The target was a ParE-like toxin domain protein from Bacillota, part of a type II bacterial toxin-antitoxin system. Its site spanned a hydrophobic patch of β-sheet and the flanking helices and loops, and the binder was a nanobody.

Target sequence: MMYKAVLLPRAEKQLRKLKDRGLIQEFRECLREICEQPSRKSKVGDLQGVWAHGFSYRGVSYRVAYFLDREKQTVYVIGLGSHEGFWEEIKRYLK

Starting nanobody: DVQLQASGGGSVQAGGSLRLSCVASQNISSFYALGWYRQVPGSQRERVALIVSSSTFYAGSVEGRFTISRDNAKNSIYLQMNNLKPEDSAVYYCRALNYNSYWGQGTQVTVSS

The two are predicted to dock like this:
């Protein structure tokens, strides 16, 4: 069961601004992993309906935040970035 | 800039219904997300319902009772609230999201037991 990923404008802009090809590939792989099993990732407790999946790259933790629509089999990617400060940014954006 | 005008609040008894409306000064199809939030004095604002692209998302406390919808022709966002409970009493705010975030002024909903 493969989900479709839709990058919301903020996430799309963040990805376009990345310069490190290795990091870009890690984010794309993270998105693929999300789309394979989106309901098997972590829920974000303070952001209802929001899920997260992450990875480490060169000693830095990165995460991808998304909404999950099971009926339409669609993942809406809200944002991506390093773990440091990422959740405060996402909360400010969504709350 | 972008202006949102919320209306439709009022007082109802528990079990009743209300429909909130929010009219935007710009074409609402230009926003990727549209939502309704609520706030009780002294508490943080809570996201109640959200349209993201073609999908809808609800807070667990309102799922099955509230329905968010949009009418692009009328530049309007709606929140149909059924089986209202005293816990639903709050000021309700509409919101529109693109790269920026825009808020309407609030409309008071009061549900008496």
């Amino acid at each position: 069961m493969m989900y479709k990923a839709v990058l919301l404008p903020r996430a799309e802009k963040q990805l376009r601004k990345l310069k490190d090809r290795g990091l870009i590939q890690e984010f794309r792989e993270c998105l693929r992993e999300i789309c394979e099993q989106p309901s098997r990732k972590s829920k974000v407790g303070d952001l209802q309906g929001v899920w997260a999946h992450g990875f480490s790259y060169r000693g830095v933790s990165y995460r991808v935040a998304y909404f999950l629509d099971r009926e339409k089999q669609t993942v809406y990617v809200i944002g991506l970035g390093s773990h440091e400060g990422f959740w405060e940014e996402i909360k400010r954006y969504l709350k | 800039d972008v202006q949102l005008q919320a209306s439709g609040g009022g007082s109802v008894q528990a079990g009743g219904s209300l429909r909130l409306s929010c009219v935007a000064s710009q074409n609402i199809s230009s926003f990727y997300a549209l939502g309704w939030y609520r706030q009780v004095p002294g508490s943080q604002r809570e996201r109640v319902a959200l349209i993201v692209s073609s999908s809808t998302f609800y807070a667990g406390s309102v799922e099955g009772r509230f329905t968010i919808s949009r009418d692009n022709a009328k530049n309007s966002i709606y929140l149909q609230m059924n089986n209202l409970k005293p816990e639903d009493s709050a000021v309700y705010y509409c919101r529109a999201l693109n790269y920026n975030s825009y808020w309407g002024q609030g409309t008071q909903v009061t549900v008496s037991s």

None of these nanobodies was made or assayed; all structures and binding effects were predicted. Numbering runs sequentially along each chain, without an antibody scheme. Every change was in the nanobody, and each mutant was compared with the parent sequence, the best design up to that point.

The first mutant changed serine 55 to asparagine and phenylalanine 57 to tryptophan, both in CDR2. The serine had hydrogen-bonded to the target's Asp69 and Tyr76, while the phenylalanine lay against its Phe67, Leu68 and Tyr76. Computed binding went down sharply. No reliable binding mode emerged, perhaps because the larger side chains crowded the sheet.

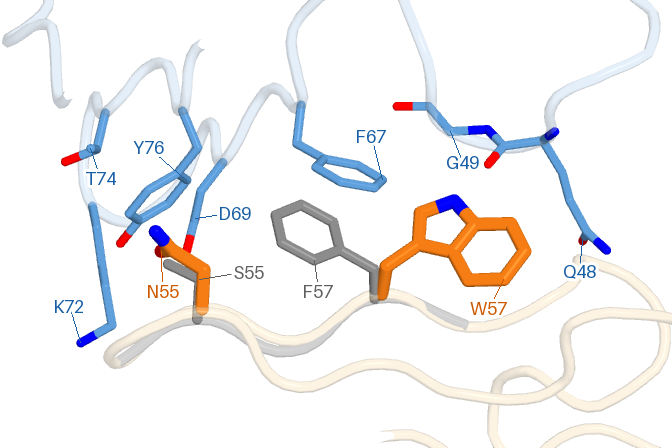
Serine 55 to asparagine and phenylalanine 57 to tryptophan, overlaid on the parent pose near target Phe67, Asp69 and Tyr76, with old side chains gray, new ones orange and target residues blue. Throughout, dashed lines are the polar contacts of just the one model drawn; the discussion ignores those that don't recur across predictions.

Serine 54 to arginine came next, with phenylalanine 57 to valine. That CDR2 serine had only grazed the target's Lys72 and Tyr76. The mutant scored far below the parent sequence and could not be placed with confidence. Valine would cover less of the sheet, and arginine might be repelled by Lys72.

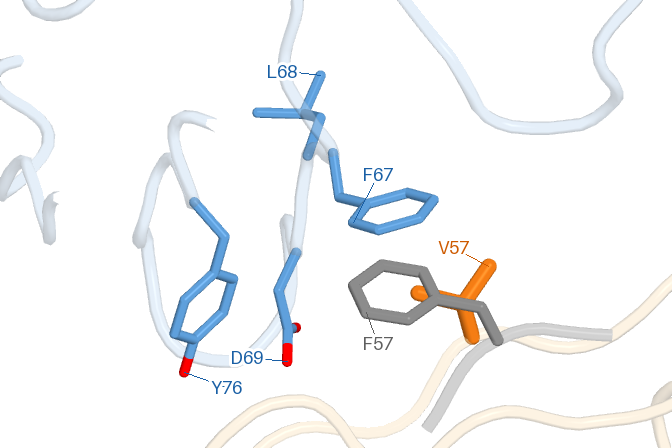
Phenylalanine 57 to valine, with target Phe67, Leu68, Asp69 and Tyr76.

Another mutant took tyrosine 32 to phenylalanine in CDR1 and valine 52 to alanine in CDR2. The tyrosine had touched target Leu8 and Pro9 and hydrogen-bonded to Tyr93; the valine met Leu8, Phe67 and Tyr76. The pair was predicted to destabilize the complex severely, leaving its geometry uncertain. Losing either the hydroxyl or the valine's hydrophobic bulk could have been responsible.

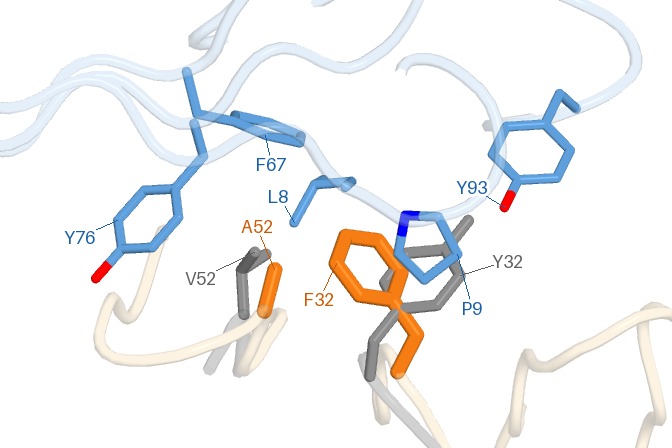
Tyrosine 32 to phenylalanine and valine 52 to alanine, overlaid on the parent pose near target Leu8, Pro9, Phe67, Tyr76 and Tyr93.

Serine 55 to valine was paired with arginine 95 to tryptophan. From CDR3, the arginine had hydrogen-bonded to the backbone of target Tyr93 and Leu94. Predicted binding fell steeply, and no dependable pose remained. Arginine suits the exposed carbonyls at a helix end, and neither replacement was likely to reproduce the original hydrogen bonds.

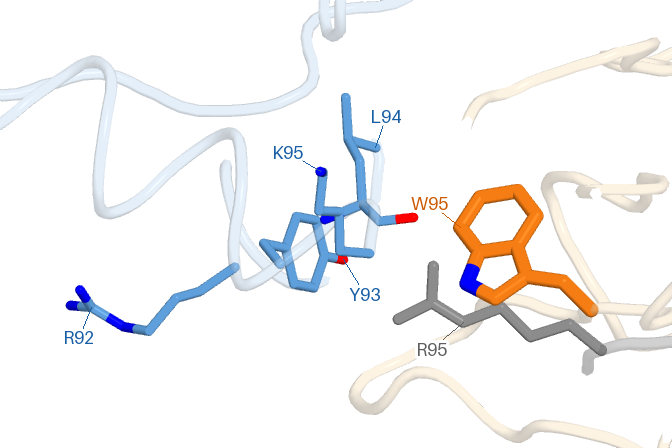
Arginine 95 to tryptophan, with target Arg92, Tyr93, Leu94 and Lys95.

Further along CDR3, asparagine 98 to aspartate accompanied tyrosine 99 to glycine. The asparagine's backbone had bonded to target Tyr93, and the tyrosine rested on Pro9 and Lys13. These changes were predicted to diminish binding. Neither new residue kept a stable contact; glycine offered no surface for the proline and may have loosened the loop.

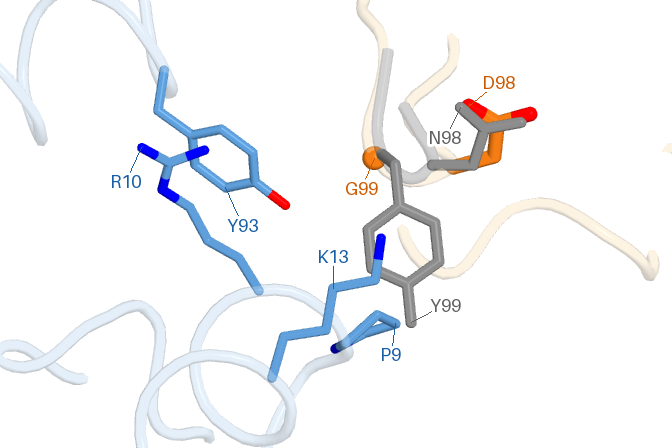
Asparagine 98 to aspartate and tyrosine 99 to glycine, with target Pro9, Arg10, Lys13 and Tyr93.

Serine 53 to isoleucine and phenylalanine 57 to tyrosine altered two CDR2 residues that had both leaned on target Tyr76. This mutant scored below the parent sequence. The nanobody bound differently in the model, with Ile53 against the target's Leu8, Phe67, Tyr93 and Leu94, and Tyr57 just brushing its Val6 through Pro9. The isoleucine may have drawn the loop toward another hydrophobic spot.

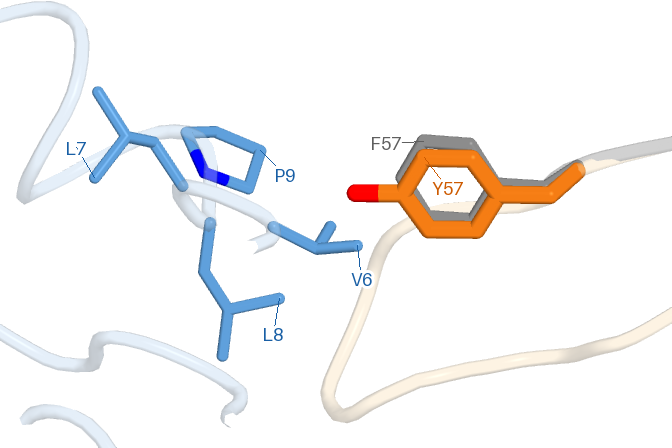
Phenylalanine 57 to tyrosine near target Val6 through Pro9, with the parent overlaid on the mutant's pose.

The next changes were alanine 33 to phenylalanine in CDR1 and leucine 97 to asparagine in CDR3. The alanine had made no lasting contact, and the leucine only skimmed target Tyr93. Computed binding went up, and this mutant became the parent sequence. Phe33 reached the target's Leu8, Phe67, Ile78, Tyr93 and Leu94, while Asn97 bonded to the Tyr93 backbone. Hydrogen bonds also appeared from nanobody Ser54 to target Lys72 and Tyr76, and from Arg95 to the target's Arg92 backbone. Filling a hydrophobic hollow plausibly helped, though the changes were not separated.

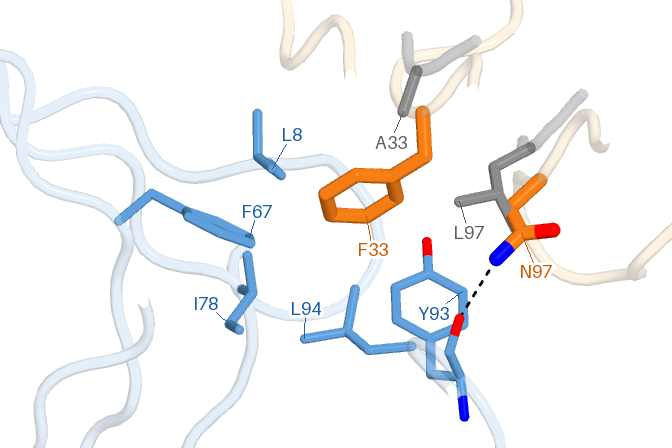
Alanine 33 to phenylalanine and leucine 97 to asparagine, with target Leu8, Phe67, Ile78, Tyr93 and Leu94.

Phenylalanine 33 to tryptophan then enlarged the ring in that hollow, while asparagine 98 to glutamine lengthened the residue whose backbone held target Tyr93. The combination was predicted to destabilize the complex. Trp33 missed target Ile78, Gln98 lost steady contact, and nanobody Ser54, Arg95 and Asn97 each gave up a hydrogen bond, although its Trp103 reached target Lys95. The indole may have been too large to seat as deeply.

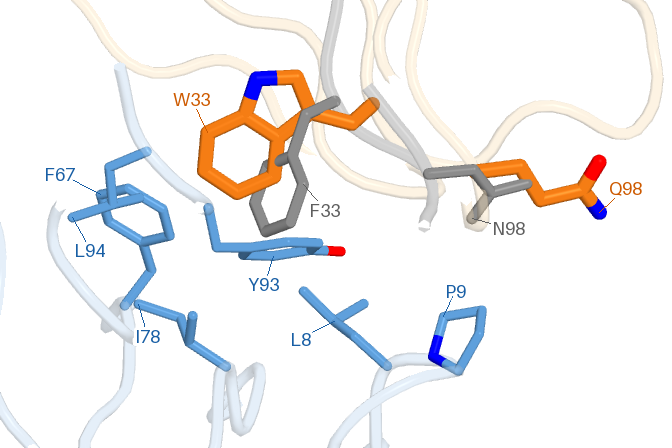
Phenylalanine 33 to tryptophan and asparagine 98 to glutamine, with target Leu8, Phe67, Ile78, Tyr93 and Leu94.

Back in CDR2, phenylalanine 57 to serine was combined with alanine 59 to glycine. The ring had covered target Phe67 through Asp69 and Tyr76, whereas the alanine hardly reached Gln48. Predicted binding dropped heavily, with no trustworthy placement. Stripping the aromatic cover from the sheet seemed the likelier cause, though glycine could also have added flexibility.

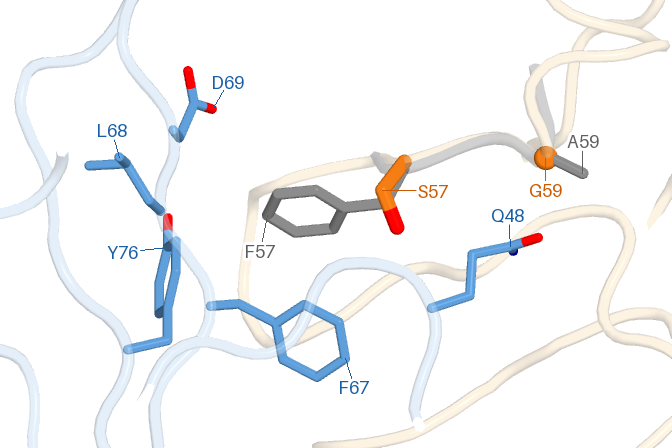
Phenylalanine 57 to serine and alanine 59 to glycine, overlaid on the parent pose near target Gln48, Phe67, Leu68 and Tyr76.

Asparagine 97 to phenylalanine and tyrosine 99 to phenylalanine replaced the residue bonded to the target's Tyr93 backbone and the ring on its Pro9 and Lys13. Together they were predicted to boost binding, and both were carried into a new parent sequence. Phe97 lay against target Tyr93 and Leu94, and Phe99 added Arg10 to that position's contacts. Broader nonpolar contact apparently outweighed the losses, which included Phe33's hold on target Phe67 and Leu94 and Arg95's bond to target Arg92.

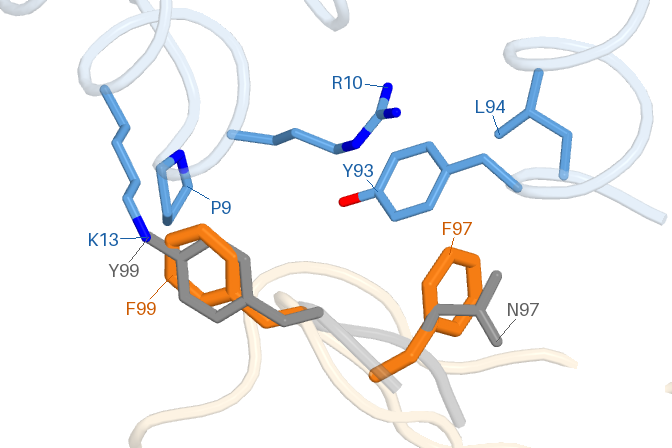
Asparagine 97 and tyrosine 99 to phenylalanine, with target Pro9, Arg10, Lys13, Tyr93 and Leu94.

Phenylalanine 57 to leucine and phenylalanine 99 to tryptophan exchanged the rings on the target's sheet and on its Pro9 helix, respectively. The result scored far below the parent sequence. Leu57 kept only target Phe67, Trp99 slipped off Pro9, and nanobody Phe33 lost target Ile78. Hydrophobicity alone seemed insufficient at 57, where a flat ring could span more of the sheet.

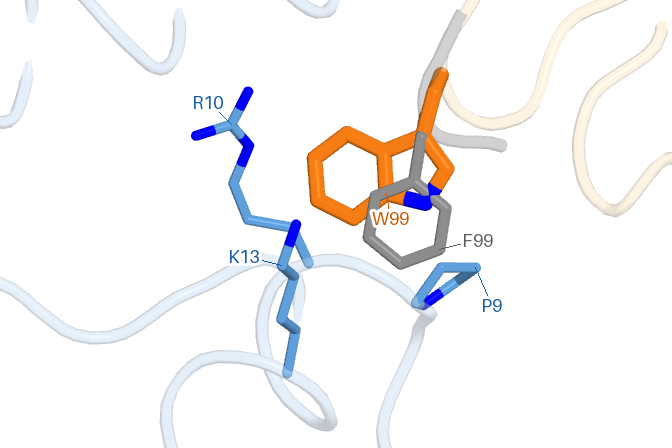
Phenylalanine 99 to tryptophan, with target Pro9, Arg10 and Lys13.

In CDR1, tyrosine 32 to methionine came with phenylalanine 33 to tryptophan. The former had touched target Leu8 and Pro9, the latter Leu8, Ile78 and Tyr93. Computed binding went down a long way, and the model settled on no clear arrangement. A flexible chain beside an oversized ring may have spoiled the fit around Leu8.

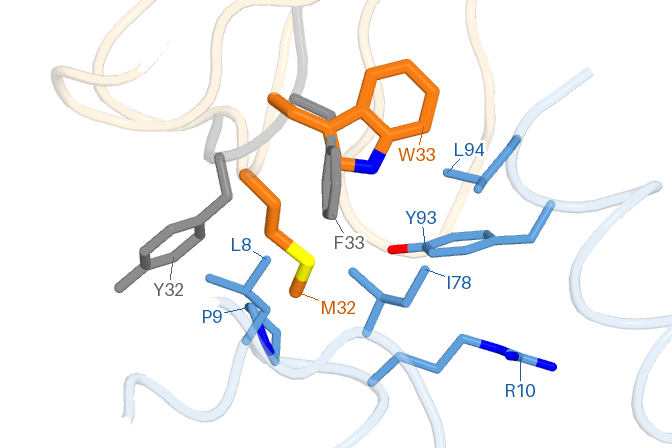
Tyrosine 32 to methionine and phenylalanine 33 to tryptophan, overlaid on the parent pose near target Leu8, Pro9, Ile78 and Tyr93.

Phenylalanine 57 to valine returned, now with asparagine 98 to tryptophan, affecting the contacts with the target's sheet and its Tyr93. The changes were predicted to diminish binding greatly, and the pose was unresolved. Valine again probably left the sheet poorly covered, and tryptophan may have distorted CDR3.

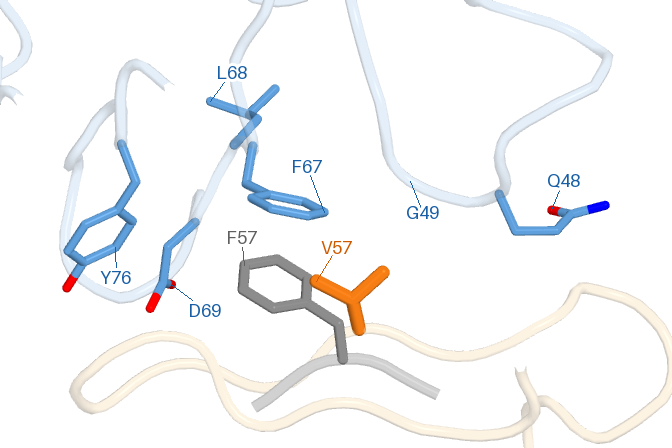
Phenylalanine 57 to valine, with target Phe67, Leu68, Asp69 and Tyr76.

Serine 55 to leucine and arginine 95 to leucine replaced the hydrogen-bond partners of target Asp69 and Tyr76 and of the backbone at Tyr93 and Leu94. Strong destabilization of the complex was predicted. No credible pose was found, plausibly because leucine side chains could satisfy none of those polar groups.

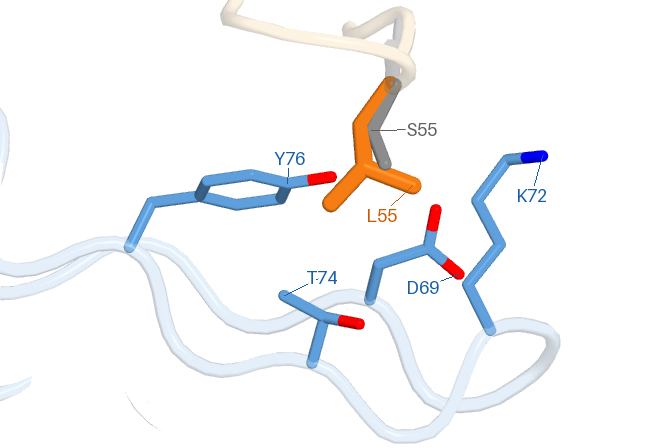
Serine 55 to leucine, overlaid on the parent pose near target Asp69, Lys72 and Tyr76.

Serine 55 to valine was revisited alongside phenylalanine 97 to tryptophan, where the ring had rested on target Tyr93 and Leu94. The mutant scored below the parent sequence. Trp97 kept those contacts and added a bond to the Tyr93 backbone, but Val55 merely touched Asp69. Nanobody Arg47 also traded its bonds with target Gln48 for one to Leu94. The missing hydroxyl may have cost more than was gained elsewhere.

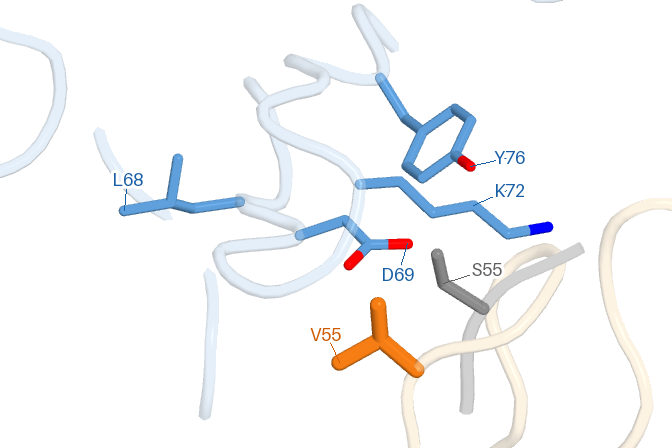
Serine 55 to valine, with target Leu68, Asp69, Lys72 and Tyr76.

Phenylalanine 97 to leucine and phenylalanine 99 to tryptophan altered both CDR3 rings, which had met target Tyr93 and Leu94, and Pro9, Arg10 and Lys13, respectively. Computed binding went down. Trp99 retained its position's partners, but Leu97 no longer reached Leu94, and nanobody Arg47 lost a bond to target Gln48. Phe33 regained the target's Phe67 and Leu94, apparently without making up for the losses.

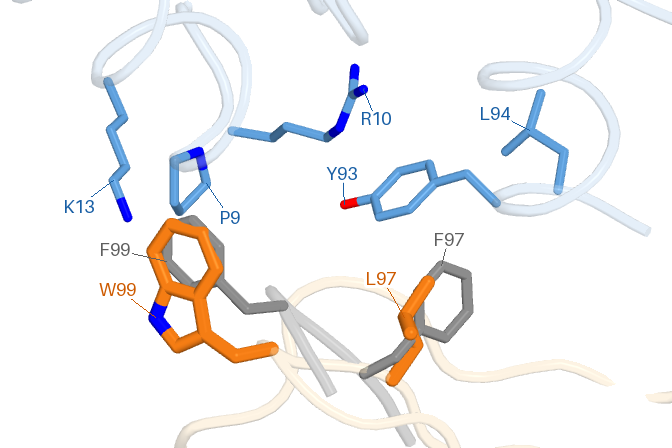
Phenylalanine 97 to leucine and phenylalanine 99 to tryptophan, with target Pro9, Arg10, Lys13, Tyr93 and Leu94.

Phenylalanine 97 to leucine was also tried with tyrosine 58 to glycine, at a CDR2 position without persistent target contact. This pair was predicted to diminish binding. Leu97 again touched only target Tyr93, and nanobody Phe57 lost target Tyr76. The repeat suggested a preference for a ring at 97, although glycine may have unsettled CDR2.

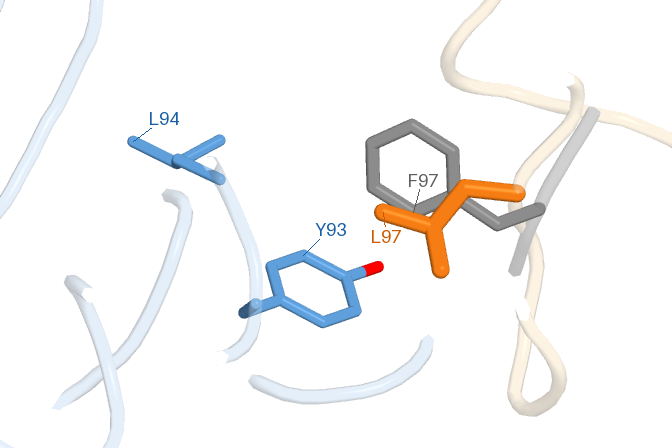
Phenylalanine 97 to leucine, with target Tyr93 and Leu94.

Valine 52 to phenylalanine was joined by serine 54 to lysine. The valine had sat against target Phe67 and Tyr76, and the serine hydrogen-bonded to Tyr76. The mutant scored far below the parent sequence and lacked a convincing pose. The ring may have overfilled a snug space, while lysine would have brought positive charge near target Lys72.

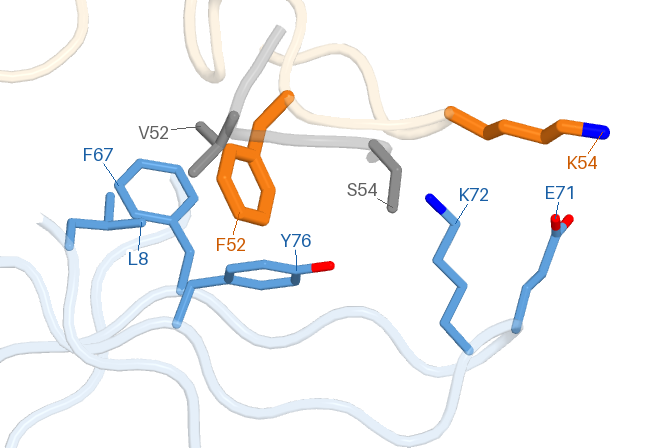
Valine 52 to phenylalanine and serine 54 to lysine, with target Leu8, Phe67, Lys72 and Tyr76.

The best design therefore carried alanine 33, leucine 97 and tyrosine 99 each changed to phenylalanine. It scored far above the starting nanobody, with a confidently predicted interface.

Final nanobody: DVQLQASGGGSVQAGGSLRLSCVASQNISSFYFLGWYRQVPGSQRERVALIVSSSTFYAGSVEGRFTISRDNAKNSIYLQMNNLKPEDSAVYYCRAFNFNSYWGQGTQVTVSS

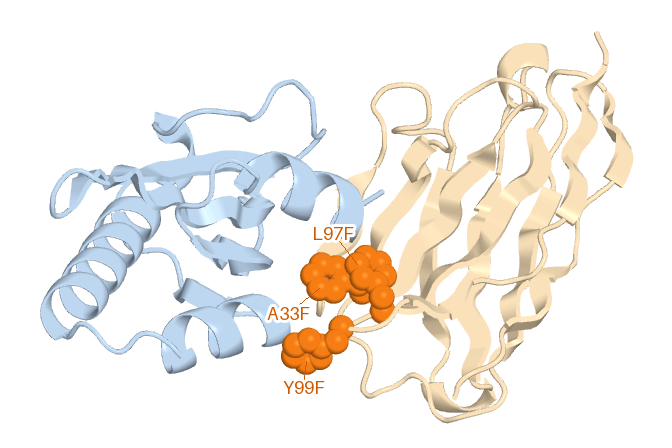
The final complex, with the target pale blue, the nanobody pale orange and side chains that differ from the start as orange spheres.

Overall, the predictions favored aromatic rings on this target's hydrophobic surfaces, bordered by hydrogen bonds. Phenylalanine suited nanobody position 33 against target Leu8, Ile78 and Tyr93, position 57 across Phe67, Leu68 and Tyr76, position 97 on Tyr93 and Leu94, and position 99 on the Pro9 helix. Tyr32 and a compact Val52 completed the nanobody's nonpolar contacts.

On the polar side, they favored small serines at 53 to 55 near target Tyr76 and Asp69, with Arg95 and Asn98 engaging the target around Tyr93. Framework Tyr37 and Arg47, never varied, bonded to target Leu94 and Gln48. Since changes always came in pairs, individual preferences remained inferences, but the predictions argued against replacing Phe57, putting tryptophan in place of the other rings, adding positive charge at 54, or making 55 and 95 hydrophobic.